Student: The target is an ESAT-6-like protein from Paenibacillus: MDMSTVSEIKNKASRVSEVKSDINSEASSCYGQVNDSSSWWQGDAAKAFRTGYKELHTDIKSLISKMTSLSSNLSSLSSKVQRADDEKRLAAEAAARAEAQKKASKIMQY
The starting binder is an antibody Fv: VH: EVQLVQSGAEVKKPGSSVKVSCKASGGSFRSYAFSWVRQAPGQGLEWMGVIIPPFEDANYAQKFQGRVTITADESTSTAYMELSSLRSEDTAVYYCARAEGNVIPFQFLYWGQGTLVTVSS VL: NFMLTQPHSVSESPGKTVTISCTRSSGSIRSNGVQWYQQRPGSAPTTVIYDGSKRPSGVPDRFSGSIDSSSNSASLTISGLKTEDEADYYCQSSDSFLDTAVFGGGTKLTVL

A model of the two together, with the target as the first chain:
């Protein structure tokens, strides 16, 4: 796994957070307009529509909660991948250094 | 330009009530939740309550339940906080704060200038 | 409910970096994020970080926020400290089931 993969995971976490903010903004505006409709639209159908929309608004709040968890999980994943890549690289560097020292020791015998 | 402009300082006697206003401009008033936050002299910020569109629902910190009433008037784009049965420890600066929506109601991006309420004999 | 705990004060020299912690006493420090507010003496608070790490328009990028789930904490980091950064800083989180908010006790930042 390379640094490009870690960067892609971080970018997805950031994108989820951006989309979450956009949903908050648009859903807030739409709910405001739906509630304002009571000033010009009355009757049983209008009341049913607004009641149904309140349920949708509650579902959007639940979606926001799930998106927050997703963004957090992606951020955690990128950190774990970064640590794994760092450990692999450090192990490879240590092995290369040990091989160079072994090679240098042979040369010094002569 | 978003602005929250609050009513002026007040001096009150113990046992009375105070009503502070917060006039909002910029954006659609019905899209945003409004909170009230106070700060006693030398103390930290204390959240008092929120009113969330369609402004039929207000929710209060337990400490203030029964003494605080938060309302909003869409026709004037104004939120209100009324605190009753005032005591000397209610002396504080009272702030209104606007969230960036009504789905996530506690991301306060805009603050009023504050209103000093002094409760003294 | 829960409490947010901040150090009472921190200090650091101009040009250096400071980190202010905010630890949540119960429940996970997550959902709705964590907000950070700056308050200079005699002034209203202003928002420097929201939703854990986002900066409002006009806030310098030397202000950054992060969440550490393992310690159940948030951090505000201010790099390149300027004397104008001397202020009180408050973290804030929420309870999405009760629709309530909670502030930390505040941290006084001194820039010496």
């Amino acid at each position: 796994m390379d640094m490009s993969t870690v960067s892609e995971i971080k970018n997805k976490a950031s994108r989820v957070s951006e989309v979450k903010s956009d949903i908050n903004s648009e859903a807030s505006s739409c709910y405001g307009q739906v509630n304002d409709s009571s000033s010009w639209w009355q009757g049983d159908a209008a009341k049913a529509f607004r009641t149904g929309y309140k349920e949708l608004h509650t579902d959007i709040k639940s979606l926001i909660s799930k998106m927050t968890s997703l963004s957090s999980n992606l951020s955690s994943l990128s950190s774990k991948v970064q640590r794994a890549d760092d450990e692999k690289r450090l192990a490879a560097e240590a092995a290369a250094r040990a091989e160079a020292q072994k090679k240098a020791s042979k040369i010094m015998q002569y | 330009e978003v602005q929250l402009v609050q009513s002026g300082a007040e001096v009150k006697k113990p046992g009375s009530s105070v009503k502070v206003s917060c006039k909002a401009s910029g954006g659609s008033f019905r899209s945003y939740a409004f909170s009230w936050v106070r700060q006693a002299p030398g103390q930290g910020l204390e959240w008092m309550g929120v009113i969330i569109p369609p402004f039929e629902d207000a929710n209060y910190a337990q400490k203030f339940q029964g003494r605080v009433t938060i309302t909003a008037d869409e026709s004037t784009s104004t939120a209100y906080m009324e605190l009753s049965s005032l005591r000397s420890e209610d002396t504080a600066v009272y702030y209104c704060a606007r969230a960036e929506g009504n789905v996530i109601p506690f991301q306060f991006l805009y603050w009023g200038q504050g209103t000093l309420v002094t409760v003294s004999s | 409910n829960f409490m947010l705990t901040q150090p009472h004060s921190v200090s650091e020299s101009p040009g250096k970096t400071v980190t202010i912690s905010c630890t949540r006493s119960s429940g996970s420090i997550r959902s709705n994020g964590v907000q950070w507010y700056q308050q200079r003496p005699g002034s209203a608070p202003t928002t420097v970080i929201y939703d854990g790490s986002k900066r409002p328009s006009g806030v310098p990028d030397r202000f950054s926020g992060s969440i550490d789930s393992s310690s159940n904490s948030a951090s505000l980091t201010i790099s390149g400290l300027k004397t104008e950064d001397e202020a009180d800083y408050y973290c804030q989180s929420s309870d999405s089931f009760l629709d309530t908010a909670v502030f930390g006790g505040g941290t006084k930042l001194t820039v010496l």
How does it sit, numbering each chain sequentially?

Tutor: It lies against the target's helices. In CDR-H3, VH N102 hydrogen-bonds to target S28 and H57, while VH I104 meets target N24 and I64. CDR-H1 reaches target D36, CDR-H2 covers target Y31 and N35, and CDR-L2 faces target S17, K20 and S21. All structures and outcomes here are computed, with no experiment behind them.

Student: Is VH V103A predicted to bind better than the start, worse, or the same?

Tutor: Worse. This CDR-H3 valine rests against target H57 and K61. Alanine probably leaves that space underfilled, but the variant cannot be placed reliably, so its contacts are uncertain. The start remains the incumbent, our best design so far.

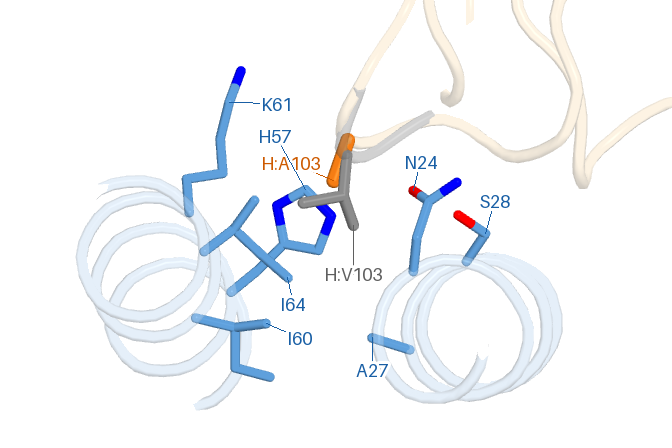
VH V103A laid onto the earlier pose, with the old side chain gray, the new one orange, and target residues including H57, I60 and K61 blue. These views use one predicted model apiece and draw its polar contacts as dashes; the discussion ignores those that don't recur across predictions.

Student: Would VH R30S count as an affinity-maturing mutation?

Tutor: Yes, predicted affinity rises, and this design becomes the incumbent. In CDR-H1, arginine forms a salt bridge with target D36. Serine hydrogen-bonds to that aspartate instead and nestles against target G32, suggesting that a close fit outweighs the charge pair.

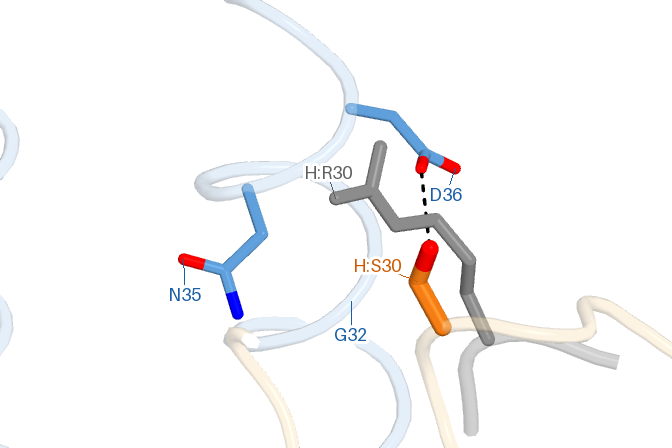
VH R30S beside target G32, N35 and D36.

Student: Is the binder worse than the incumbent after VH E100D?

Tutor: No, modelled binding is about the same. Either acid at this CDR-H3 position only grazes target N24, so shortening it probably costs little. VL K54 gains a contact with target S17, but the incumbent stays.

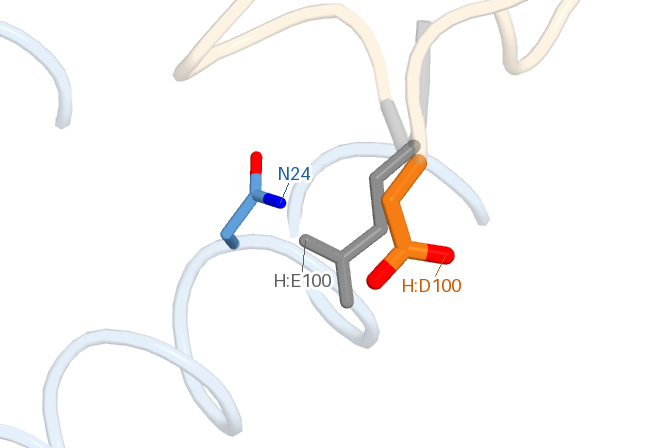
VH E100D beside target N24.

Student: True or false: VH S30M and the incumbent bind about equally?

Tutor: True, as predicted. Methionine trades serine's hydrogen bond for packing across target G32, N35 and D36. Since a long side chain fits, arginine's drawback is probably something other than length alone. Serine stays.

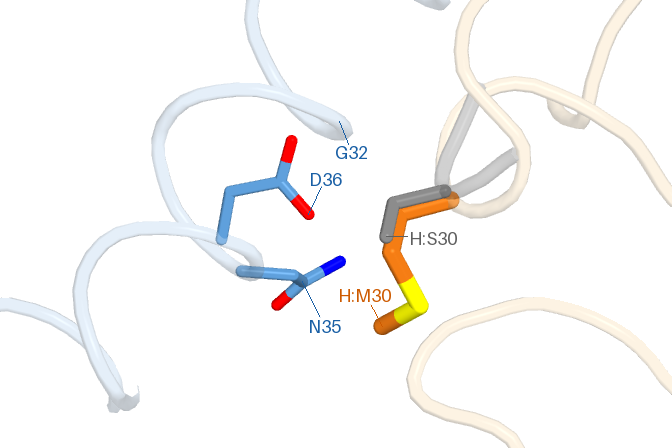
VH S30M beside target G32, N35 and D36.

Student: Quick check on VH S28T: gain, loss, or wash?

Tutor: A predicted loss. This CDR-H1 serine just brushes target D36, and threonine makes no lasting target contact. So faint a contact doesn't explain the result.

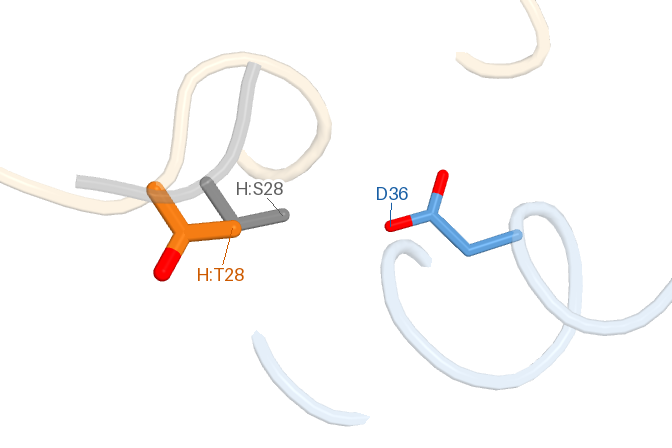
VH S28T with target D36.

Student: Is VH S31G likely to harm binding?

Tutor: Yes, it is expected to. This CDR-H1 serine lightly touches target S28, S29 and G32. Glycine makes a backbone hydrogen bond to target S28, and VH F55 gains packing, but hydrogen bonds vanish from VH S30 to target D36 and from VH N102 to the target S28 backbone. Glycine's flexibility may unsettle the neighbouring loops.

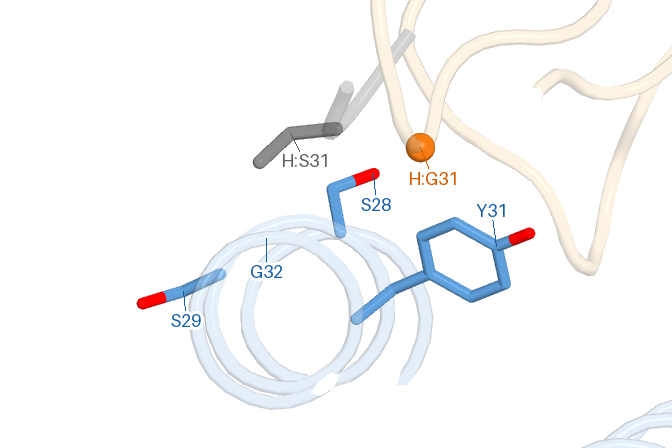
VH S31G beside target S28, S29, Y31 and G32.

Student: How does VH P54M compare with the incumbent: better, worse, or the same?

Tutor: Worse, by prediction. This CDR-H2 proline lies against target Y31 and N35, whereas methionine keeps only the asparagine. The same VH S30 and N102 hydrogen bonds disappear, despite new contacts from VH F55 and VL S28. Proline's rigid ring may both shape the loop and suit the flat tyrosine.

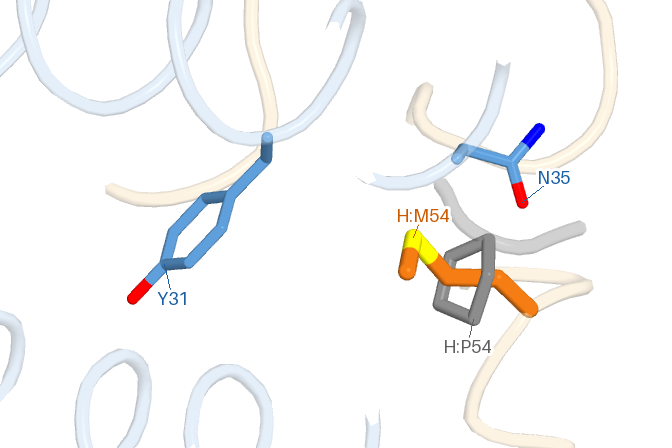
VH P54M beside target Y31 and N35.

Student: Would VL D51E mature affinity?

Tutor: No, it erodes predicted affinity. This CDR-L2 aspartate forms a salt bridge with target K20. Glutamate keeps the charge, so its extra length may spoil the geometry, though the variant's placement is too uncertain to tell.

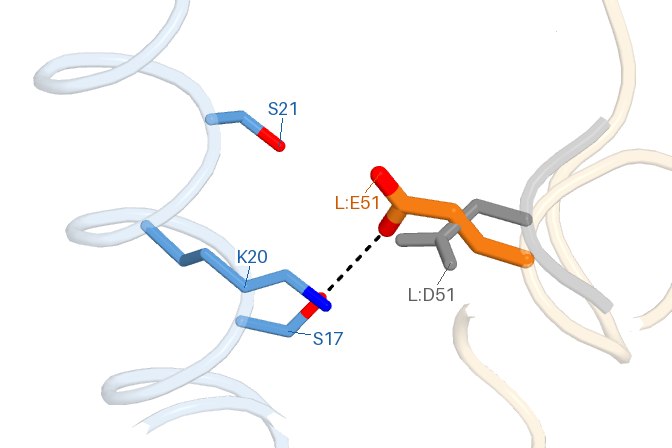
VL D51E with target S17, K20 and S21.

Student: Does VL F97S leave a worse binder than the incumbent?

Tutor: No, it is predicted to bind better, and it joins VH R30S in the incumbent. The CDR-L3 phenylalanine has no stable target contact, while serine's backbone hydrogen-bonds to target K61. Shedding bulk may let the loop approach that lysine. VH F55 also gains packing against target Y31, N35 and K54.

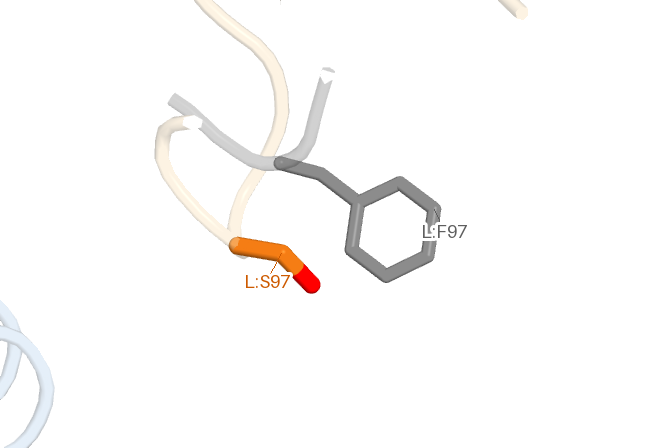
VL F97S, with no target residue close enough to be drawn.

Student: Suppose I claim that VH I52L and the incumbent bind about equally. True or false?

Tutor: False; predicted binding is far better, and the mutation is carried forward. In CDR-H2, isoleucine rests on target Y31, whereas leucine merely skims target H57. Neighbouring VH P53 now packs against target Y31 and N35 and hydrogen-bonds to that tyrosine through its backbone, while VH F55 loses its recent contacts. Moving the side chain's branch point outward probably lets the proline settle in.

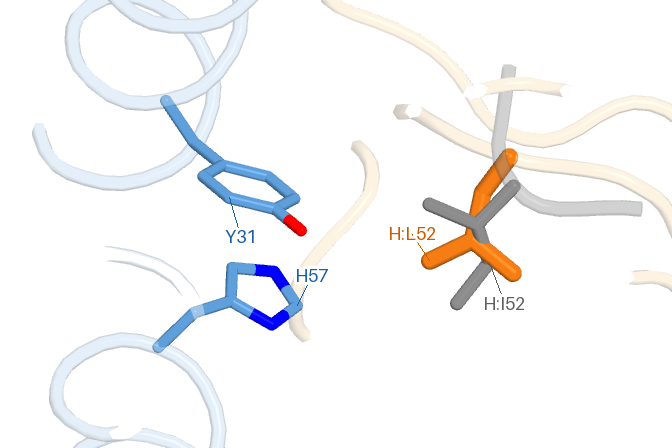
VH I52L beside target Y31 and H57.

Student: And VL R30A: gain, loss, or wash?

Tutor: A wash in the predictions, so arginine stays. In CDR-L1 it leans on target S72, while alanine only brushes target T68, S69 and S72. A new hydrogen bond from VL S31 to target S69 may compensate.

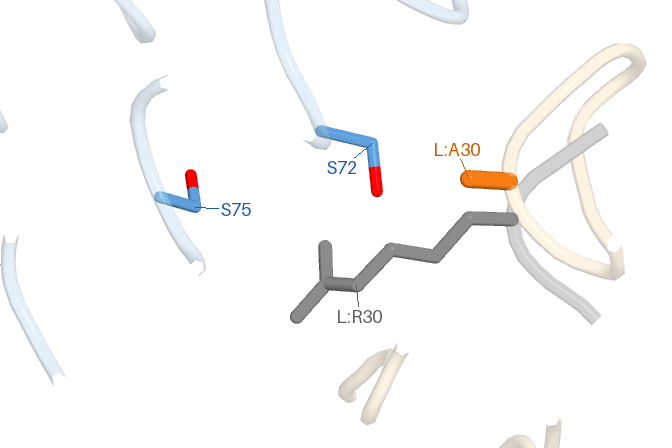
VL R30A beside target S72 and S75.

Student: Is VH D57Y likely to be harmful?

Tutor: Yes, modelled binding is far worse. This CDR-H2 aspartate forms a salt bridge with target K54, and uncharged tyrosine finds no steady partner. VH P53 also loses its hold on target Y31 and N35, although VH V103 gains contact with target I64. The charge pair may help anchor the whole loop.

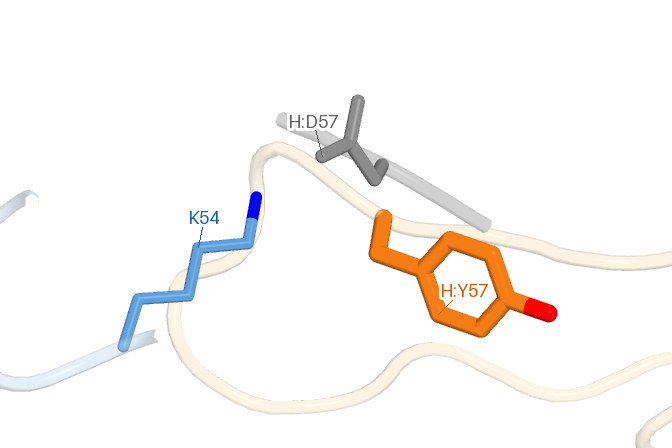
VH D57Y with target K54.

Student: Is VH P53Y better than the incumbent, worse, or the same?

Tutor: Far worse, as computed. Proline's packing on target Y31 and N35 and its backbone hydrogen bond go, and tyrosine makes no lasting contact. VH S30 leaves target G32, and VH N102 loses hydrogen bonds to target S28 and H57, despite gains by VH S31 and F55. The large ring probably cannot fit where the compact proline sits.

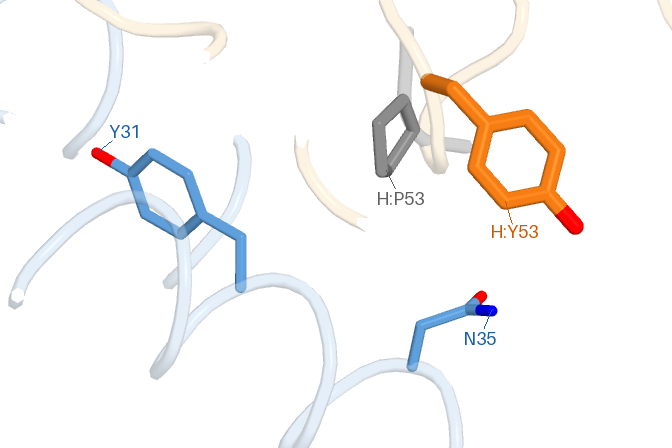
VH P53Y with target Y31 and N35.

Student: Would VL D99E be an affinity-maturing mutation?

Tutor: No, predicted affinity stays flat, and aspartate remains. Its salt bridge from CDR-L3 to target K61 disappears, as does the VL S97 backbone bond to that lysine, and glutamate holds no steady contact. The contacts don't explain why this is tolerated.

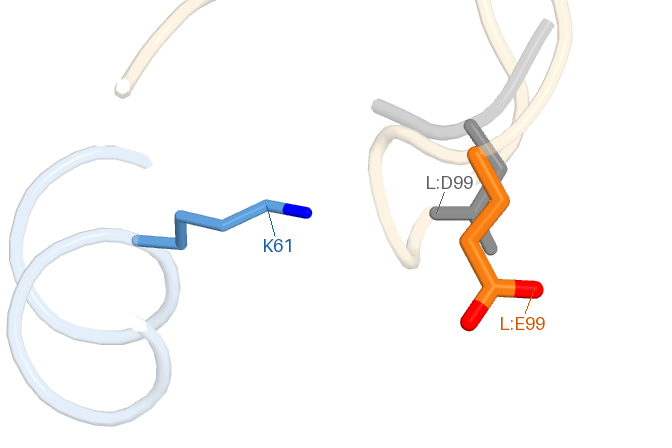
VL D99E with target K61.

Student: Which design is best overall?

Tutor: VH R30S + VH I52L + VL F97S, predicted to bind far better than the start, with moderate confidence in its modelled interface.
Its sequence is: VH: EVQLVQSGAEVKKPGSSVKVSCKASGGSFSSYAFSWVRQAPGQGLEWMGVILPPFEDANYAQKFQGRVTITADESTSTAYMELSSLRSEDTAVYYCARAEGNVIPFQFLYWGQGTLVTVSS VL: NFMLTQPHSVSESPGKTVTISCTRSSGSIRSNGVQWYQQRPGSAPTTVIYDGSKRPSGVPDRFSGSIDSSSNSASLTISGLKTEDEADYYCQSSDSSLDTAVFGGGTKLTVL

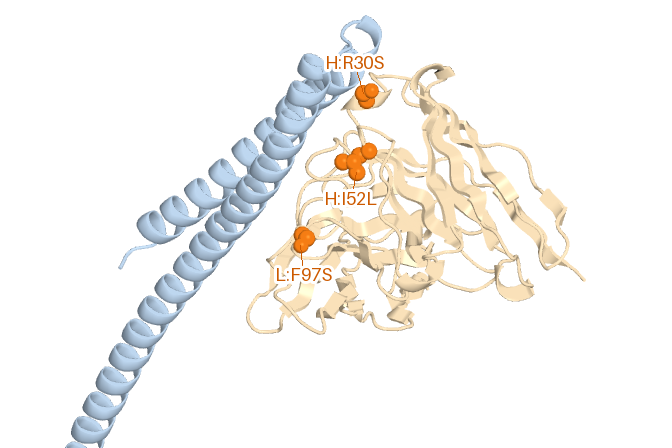
The whole final complex, with the target pale blue, the binder pale orange, and side chains that differ from the start as orange spheres.

Student: What does this target want from a binder?

Tutor: The predictions favor a CDR-H3 with polar VH N102 bonding to target S28 and H57, and hydrophobic VH V103 and I104 against target I60, K61 and I64, though only the valine is probed by mutation. In CDR-H2 they favor leucine at VH 52, prolines at VH 53 and 54 near target Y31 and N35, and aspartate at VH 57 opposite target K54. They also prefer aspartate at VL 51 for target K20, small serine over phenylalanine at VL 97 near target K61, and uncharged serine or methionine over arginine at VH 30.

VH 100, VL 30 and VL 99 tolerate the substitutions tried. The predictions argue against trimming VH V103, lengthening VL D51, putting bulky residues in place of VH P53, P54 or D57, and exchanging the serines at VH 28 and 31 for threonine and glycine, respectively.